The starting design is a 63-residue minibinder that lays two helices against a mercuric ion binding protein from Aquisalimonas. All structures and binding effects described here are computed predictions rather than measurements.

Target: MKTFTTNAVLATLIGLSWAAAAQGAERTVTLEVEGMTCVTCPYMVEQSLKGVDGVVDASASMETGTAEVTFDDKRAEVEALTSATANAGFPSRVHE

Starting design: SPEKERAIRIIQRIMIIVHKITRAIVAYLRERGESPEAIERVRRIEDRIQLALLRRIKRIENQ

Modelled complex:
């Protein structure tokens, strides 16, 4: 009985490791975004970021003045992200 | 629907243009030393326009 339970735990841990490795292929950065002074400004920031090839998700907050962007770092670079928000009228930079 | 997607993208471009115009007006008012109240009035006008545009996008999405 103990041997069966040990094998099930090991199988579960291997499966979780696979999932974590797949997530590690995507990168998340936080941008400090200027000019979100309107109620729909977060929507415009999010749409400008989602228009960049390789972006998986983007979430902007007017309260913090930031946007969190998840992207495939083989397809998109941070400069493309900050250029996209700037072109939409929202200058931004990477938060270190 | 390709037609819906095109209409939404056009409205999104208009929202960007409105925002950029608003930023230019605010920058001009600040350079002239205008009051914070004057700047706030311009931003409230943008809010009304932007909300109307977003509501339009929402209606298109729900059709």

The binder's first helix runs from the target's helical Tyr43 and Met44 to the loop holding Gly89 and Phe90. Its second helix follows the target's Thr37–Val39 loop onto Thr40 and Tyr43. This starting sequence is the first working design.

## Variant 1

Gln50→Met replaces a binder residue resting on target Thr40 and Met44, while Leu51→Thr replaces one against target Val39 and Thr40. The pair is predicted to diminish binding and is dropped. Met50 keeps both contacts, but Thr51 only grazes Thr40, perhaps too short to cover leucine's nonpolar patch.

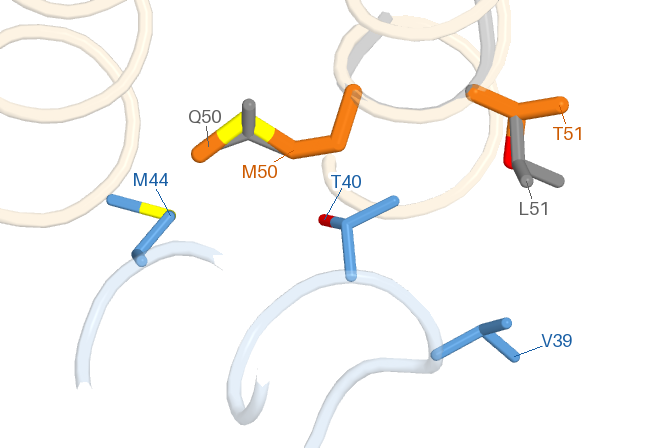
Gln50→Met and Leu51→Thr beside target Val39, Thr40 and Met44, with old side chains gray, new ones orange and target residues blue. Each close-up shows one of several predicted models, with close polar atoms joined by dashes; only those that persist from model to model count as bonds in the text.

## Variant 2

Binder Met15 lies on target Tyr43 and Met44, and binder Asp47 touches target Cys38 and hydrogen-bonds to the Val39 backbone. With Met15→Trp and Asp47→Ser, the predicted effect is strongly negative. No reliable pose emerges, so crowding by the bulky indole is only a guess. Neither substitution is kept.

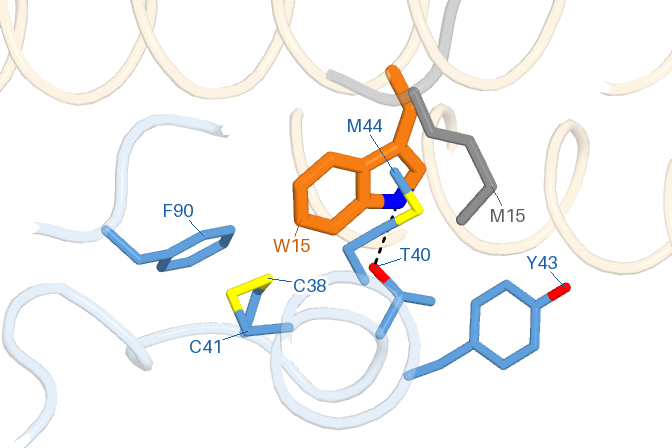
Met15→Trp near target Cys38, Thr40, Cys41, Tyr43, Met44 and Phe90.

## Variant 3

Lys20→Asp alters a residue that hydrogen-bonds to the target's Asn87 backbone and leans on Ala88 and Gly89. Leu51→Tyr alters the contact with target Val39 and Thr40. The variant is predicted to destabilize the complex greatly and is discarded. Both new residues make only glancing contact, and binder His19 and Arg23 lose their hydrogen bonds to target Gly89. Aspartate, being short and acidic, probably cannot replace lysine as a donor to backbone oxygen.

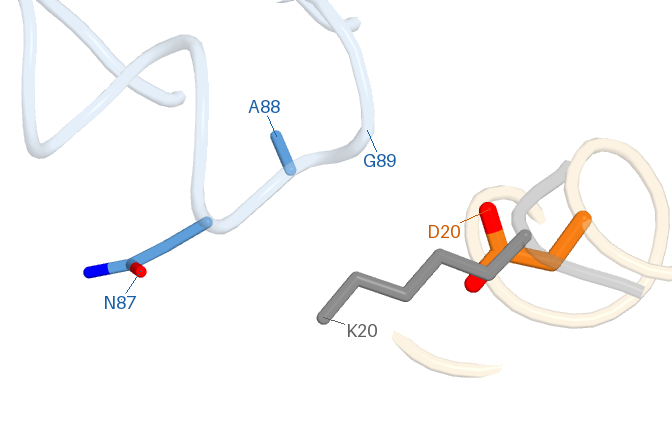
Lys20→Asp beside target Asn87, Ala88 and Gly89.

## Variant 4

Binder His19 sits against target Met44, Gly89 and Phe90, hydrogen-bonding to the Gly89 backbone, while binder Arg43 touches target Thr37. His19→Asp with Arg43→Thr is predicted to diminish binding sharply, leaving the working design unchanged. Asp19 retains only Met44, and the new threonine has no lasting contact. A carboxylate likely suits these nonpolar neighbours poorly, though either substitution could be responsible.

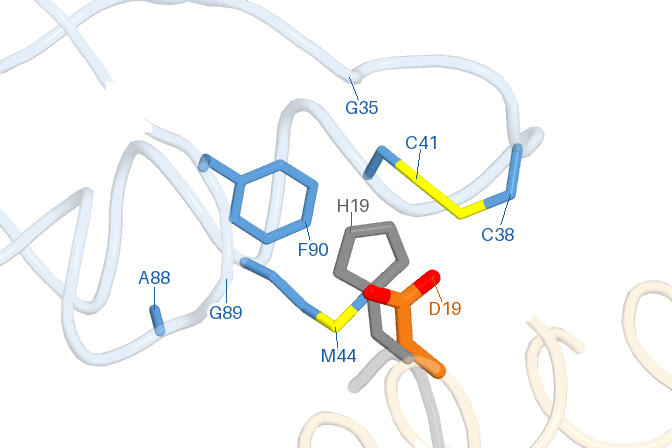
His19→Asp among target Gly35, Cys38, Cys41, Met44, Ala88, Gly89 and Phe90.

## Variant 5

Met15→Ser and His19→Leu change both first-helix residues covering target Met44. The predicted effect is strongly negative, and both are set aside. Ser15 hardly reaches Met44, Leu19 keeps only target Phe90, and binder Gln12 and Lys20 lose their hydrogen bonds. Uncovering the greasy methionine is a plausible cost.

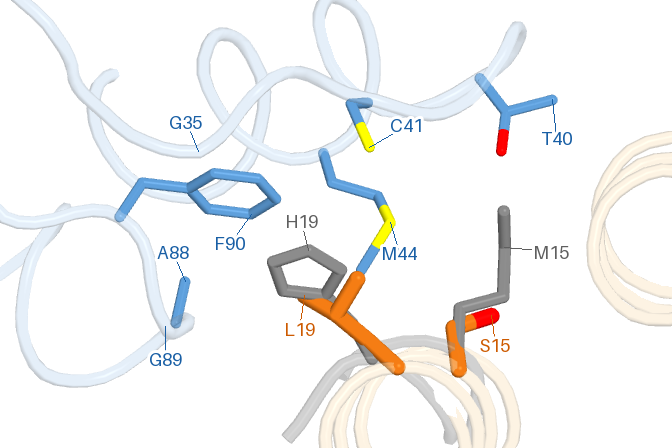
His19→Leu and Met15→Ser near target Gly35, Thr40, Met44, Gly89 and Phe90.

## Variant 6

Glu46→Asp shortens the side chain on target Cys38, and Gln50→Tyr puts a ring at the contact with target Thr40 and Met44. Together they are predicted to destabilize the complex severely and are dropped. Tyrosine may be too large here, but without a dependable pose the cause stays open.

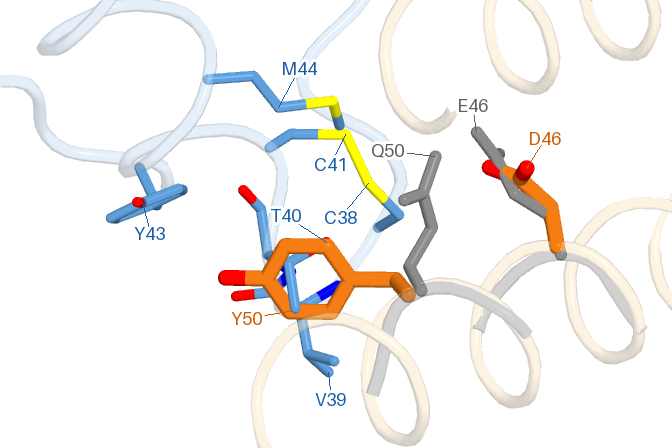
Gln50→Tyr and Glu46→Asp, overlaid on the working design's pose, near target Cys38, Thr40 and Met44.

## Variant 7

Arg43→Met and Asp47→Ser change residues facing the target's Thr37–Val39 loop. Predicted binding is diminished, so the working design stands. The methionine still touches Thr37, but Ser47 only brushes Cys38 and lacks the hydrogen bond to Val39. A carboxylate is a good acceptor for an exposed backbone NH, which may explain the loss.

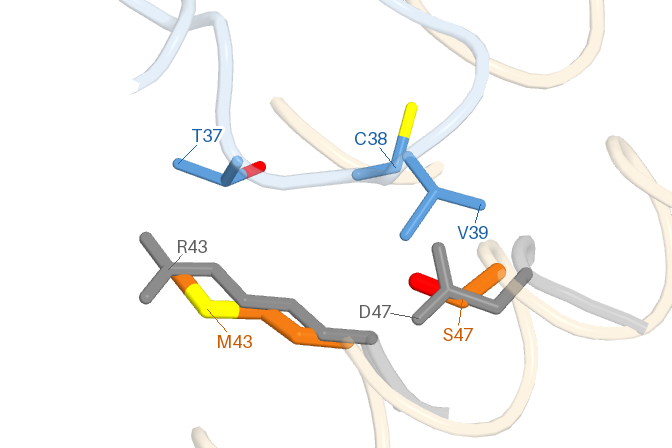
Asp47→Ser and Arg43→Met beside target Thr37, Cys38 and Val39.

## Variant 8

Binder Arg23 hydrogen-bonds to the target's Gly89 backbone and touches Pro91, while binder Glu46 rests on target Cys38. Arg23→Met with Glu46→Gln leaves predicted binding essentially unchanged and is not adopted. Gln46 keeps its contact, whereas Met23 merely skims target Thr37. Neither the arginine's contacts nor the glutamate's charge appears essential.

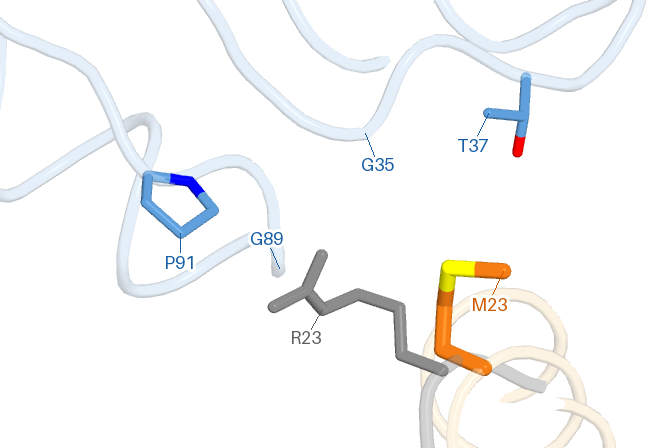
Arg23→Met near target Gly35, Thr37, Gly89 and Pro91.

## Variant 9

Asp47→Val replaces the hydrogen-bond partner of target Val39, and Leu54→Trp enlarges a residue on target Thr40 and Tyr43. The predicted effect is strongly negative, so neither is retained. Trp54 keeps leucine's partners, but Val47 touches only target Cys38, and binder Arg43 leaves target Thr37. The missing hydrogen bond again offers an explanation, although tryptophan's bulk may contribute.

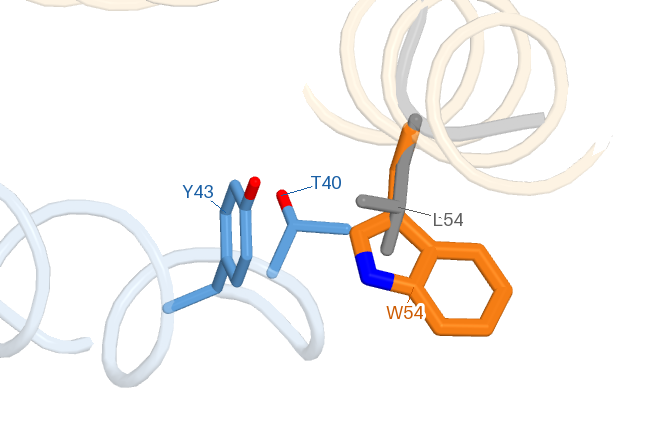
Leu54→Trp against target Thr40 and Tyr43.

## Variant 10

Arg23→His changes the contact with target Gly89 and Pro91, and Ile57→Phe changes one with target Tyr43. This variant is predicted to diminish binding greatly and is discarded. His23 makes no lasting contact. Phe57 stays on Tyr43, but binder Gln12 and Met15 lose their hold on that ring. Since Arg23 seemed dispensable in variant 8, disturbance around the tyrosine is the likelier cause.

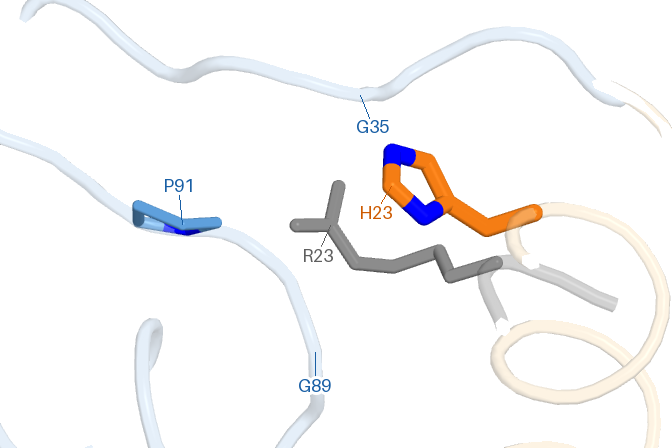
Arg23→His near target Gly35, Gly89 and Pro91.

## Variant 11

Glu46→Arg and Asp47→Tyr replace both acidic residues touching target Cys38. The pair is predicted to destabilize the complex markedly and is dropped. Arg46 scarcely meets Cys38, while Tyr47 lies on target Val39 without the backbone hydrogen bond. Large side chains apparently do not replace the acids' fit to this loop.

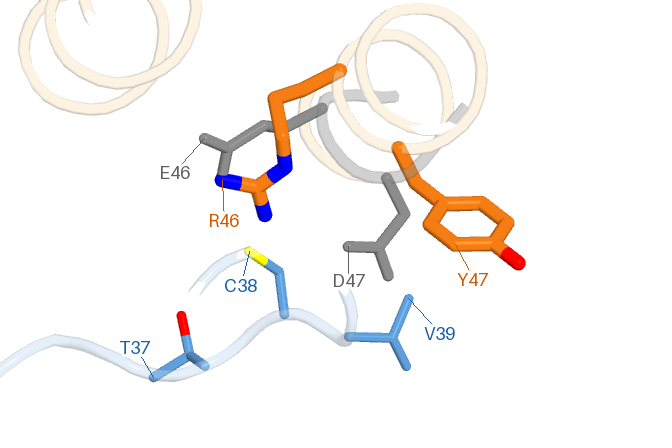
Asp47→Tyr and Glu46→Arg beside target Thr37, Cys38 and Val39.

## Variant 12

Arg23→Gln replaces the residue on target Gly89 and Pro91, and Ile39→Val trims a binder residue with no steady target contact. The combination is predicted to boost binding and becomes the working design. Gln23 lightly touches target Gly35 and Thr37, while binder His19 moves its backbone hydrogen bond from target Gly89 to Gly35. The new valine makes no steady contact either. These shifts do not clearly explain the gain, and neither substitution can be credited alone.

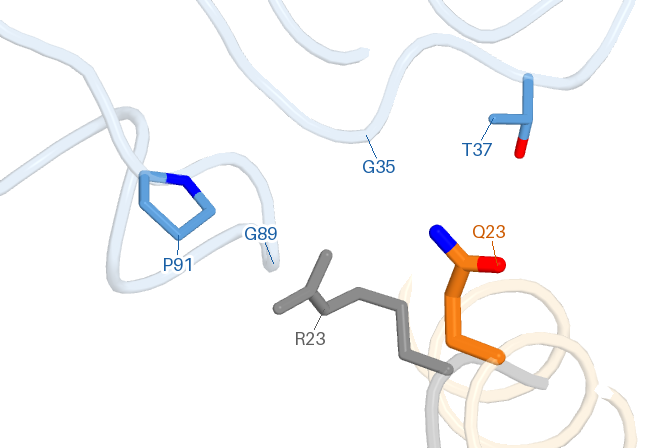
Arg23→Gln near target Gly35, Thr37, Gly89 and Pro91.

## Variant 13

Ile16→Val shortens the residue on target Ala88, and Ile57→Met makes the one on target Tyr43 more flexible. The predicted effect is negative, and both isoleucines stay. The contacts persist, with Val16 even adding target Met44, so they give no clear reason for the decline.

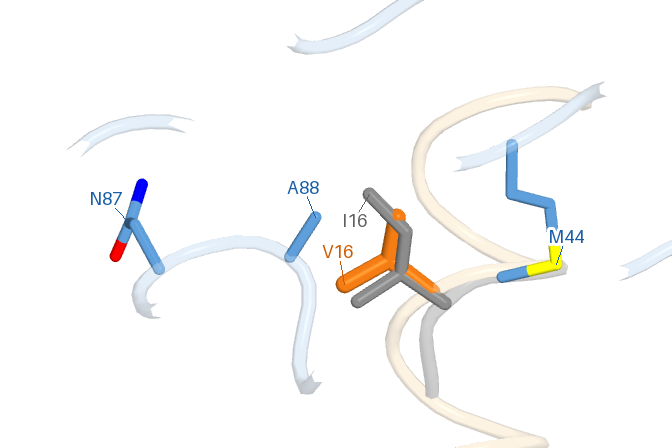
Ile16→Val beside target Met44, Asn87 and Ala88.

## Variant 14

Met15→Asp changes the residue covering target Tyr43 and Met44, while Lys20→Ser shortens the hydrogen-bond donor to target Asn87. Predicted binding is greatly diminished, and the variant is set aside. No trustworthy pose is found, though burying a charge against those target side chains would plausibly be costly.

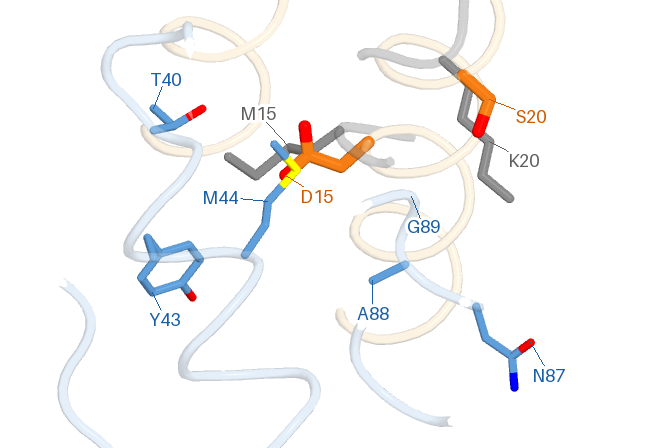
Met15→Asp and Lys20→Ser near target Tyr43, Met44, Asn87 and Gly89.

## Variant 15

Binder Arg43 now hydrogen-bonds to target Thr37, and binder Leu54 rests on target Thr40 and Tyr43. Arg43→Thr with Leu54→Ile is predicted to destabilize the complex greatly, so both are dropped. Ile54 keeps its partners, but the threonine falls out of contact, and binder Gln12 and His19 lose hydrogen bonds. As in variant 4, reach at binder position 43 may matter. Both new residues are also β-branched, which helices tend to disfavor.

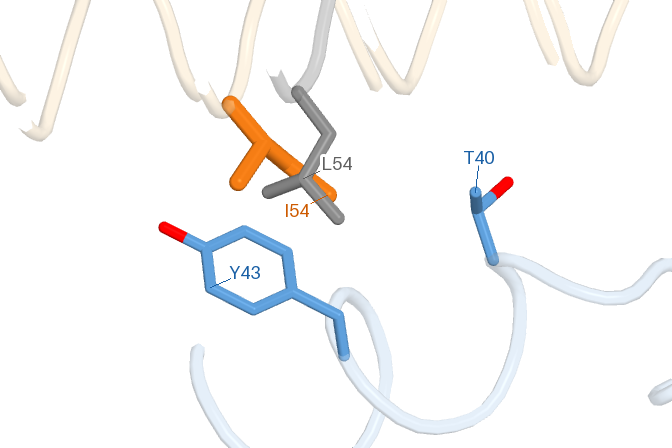
Leu54→Ile against target Thr40 and Tyr43.

## Variant 16

Ile17→Arg changes a residue with no steady target contact, and Gln50→Asn shortens the one on target Thr40 and Met44. The predicted effect is positive, and both enter the working design. Arg17 stays off the target, and Asn50 keeps only Thr40. Binder Gln12, Met15 and Ile16 gain contacts with target Gln47, Thr40 and Met44 respectively, while binder His19 loses its bond to target Gly35. A smaller residue at 50 may let the first helix settle closer, though Arg17 could also contribute.

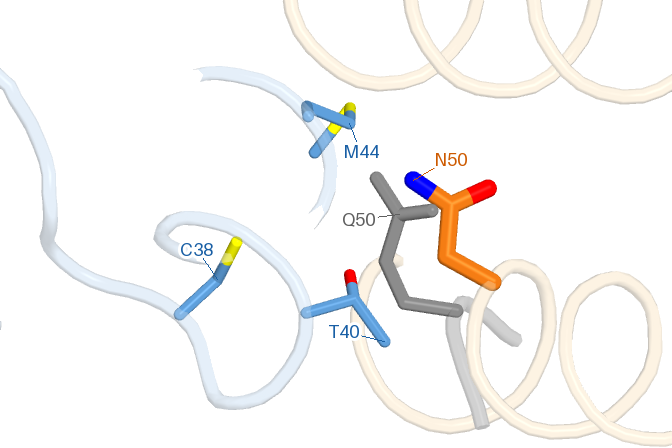
Gln50→Asn beside target Cys38, Thr40 and Met44.

## The final design

The best design carries Ile17→Arg, Arg23→Gln, Ile39→Val and Gln50→Asn. It is predicted to bind better than the starting design, with a confidently modelled interface.

Final design: SPEKERAIRIIQRIMIRVHKITQAIVAYLRERGESPEAVERVRRIEDRINLALLRRIKRIENQ

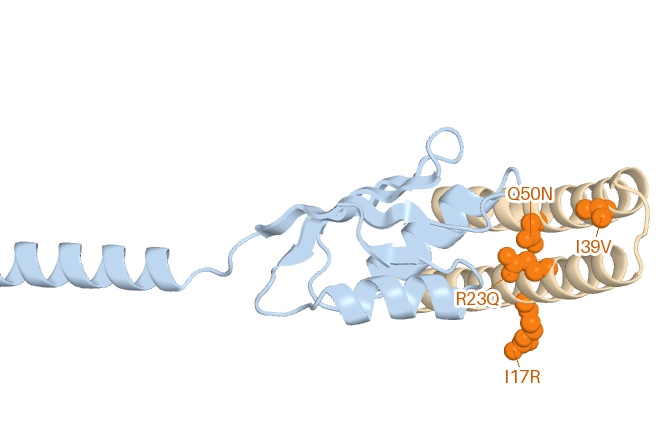
The final complex, with the target pale blue, the binder pale orange and side chains that differ from the start as orange spheres.

## What this target wants

The predictions favor medium-sized nonpolar side chains over the target's Val39, Thr40, Tyr43 and Met44, supplied by binder Met15, Ile16, Leu51, Leu54 and Ile57. Binder His19 bridges target Met44 and Phe90.

Around this patch, they favor polar residues with the reach to hydrogen-bond: binder Gln12 to target Tyr43, binder Lys20 to the target's Asn87 backbone, binder Arg43 to target Thr37, and binder Asp47 to the target's Val39 backbone. Glutamate or glutamine appears to suit binder position 46, and the best design has neutral amides at 23 and 50.

Because substitutions come in pairs, the cautions for single positions are inferences. The predictions argue against acids at binder positions 15, 19 and 20, short side chains at 15 and 43, replacing Asp47, and bulky aromatics at 15, 47, 50, 51, 54 and 57.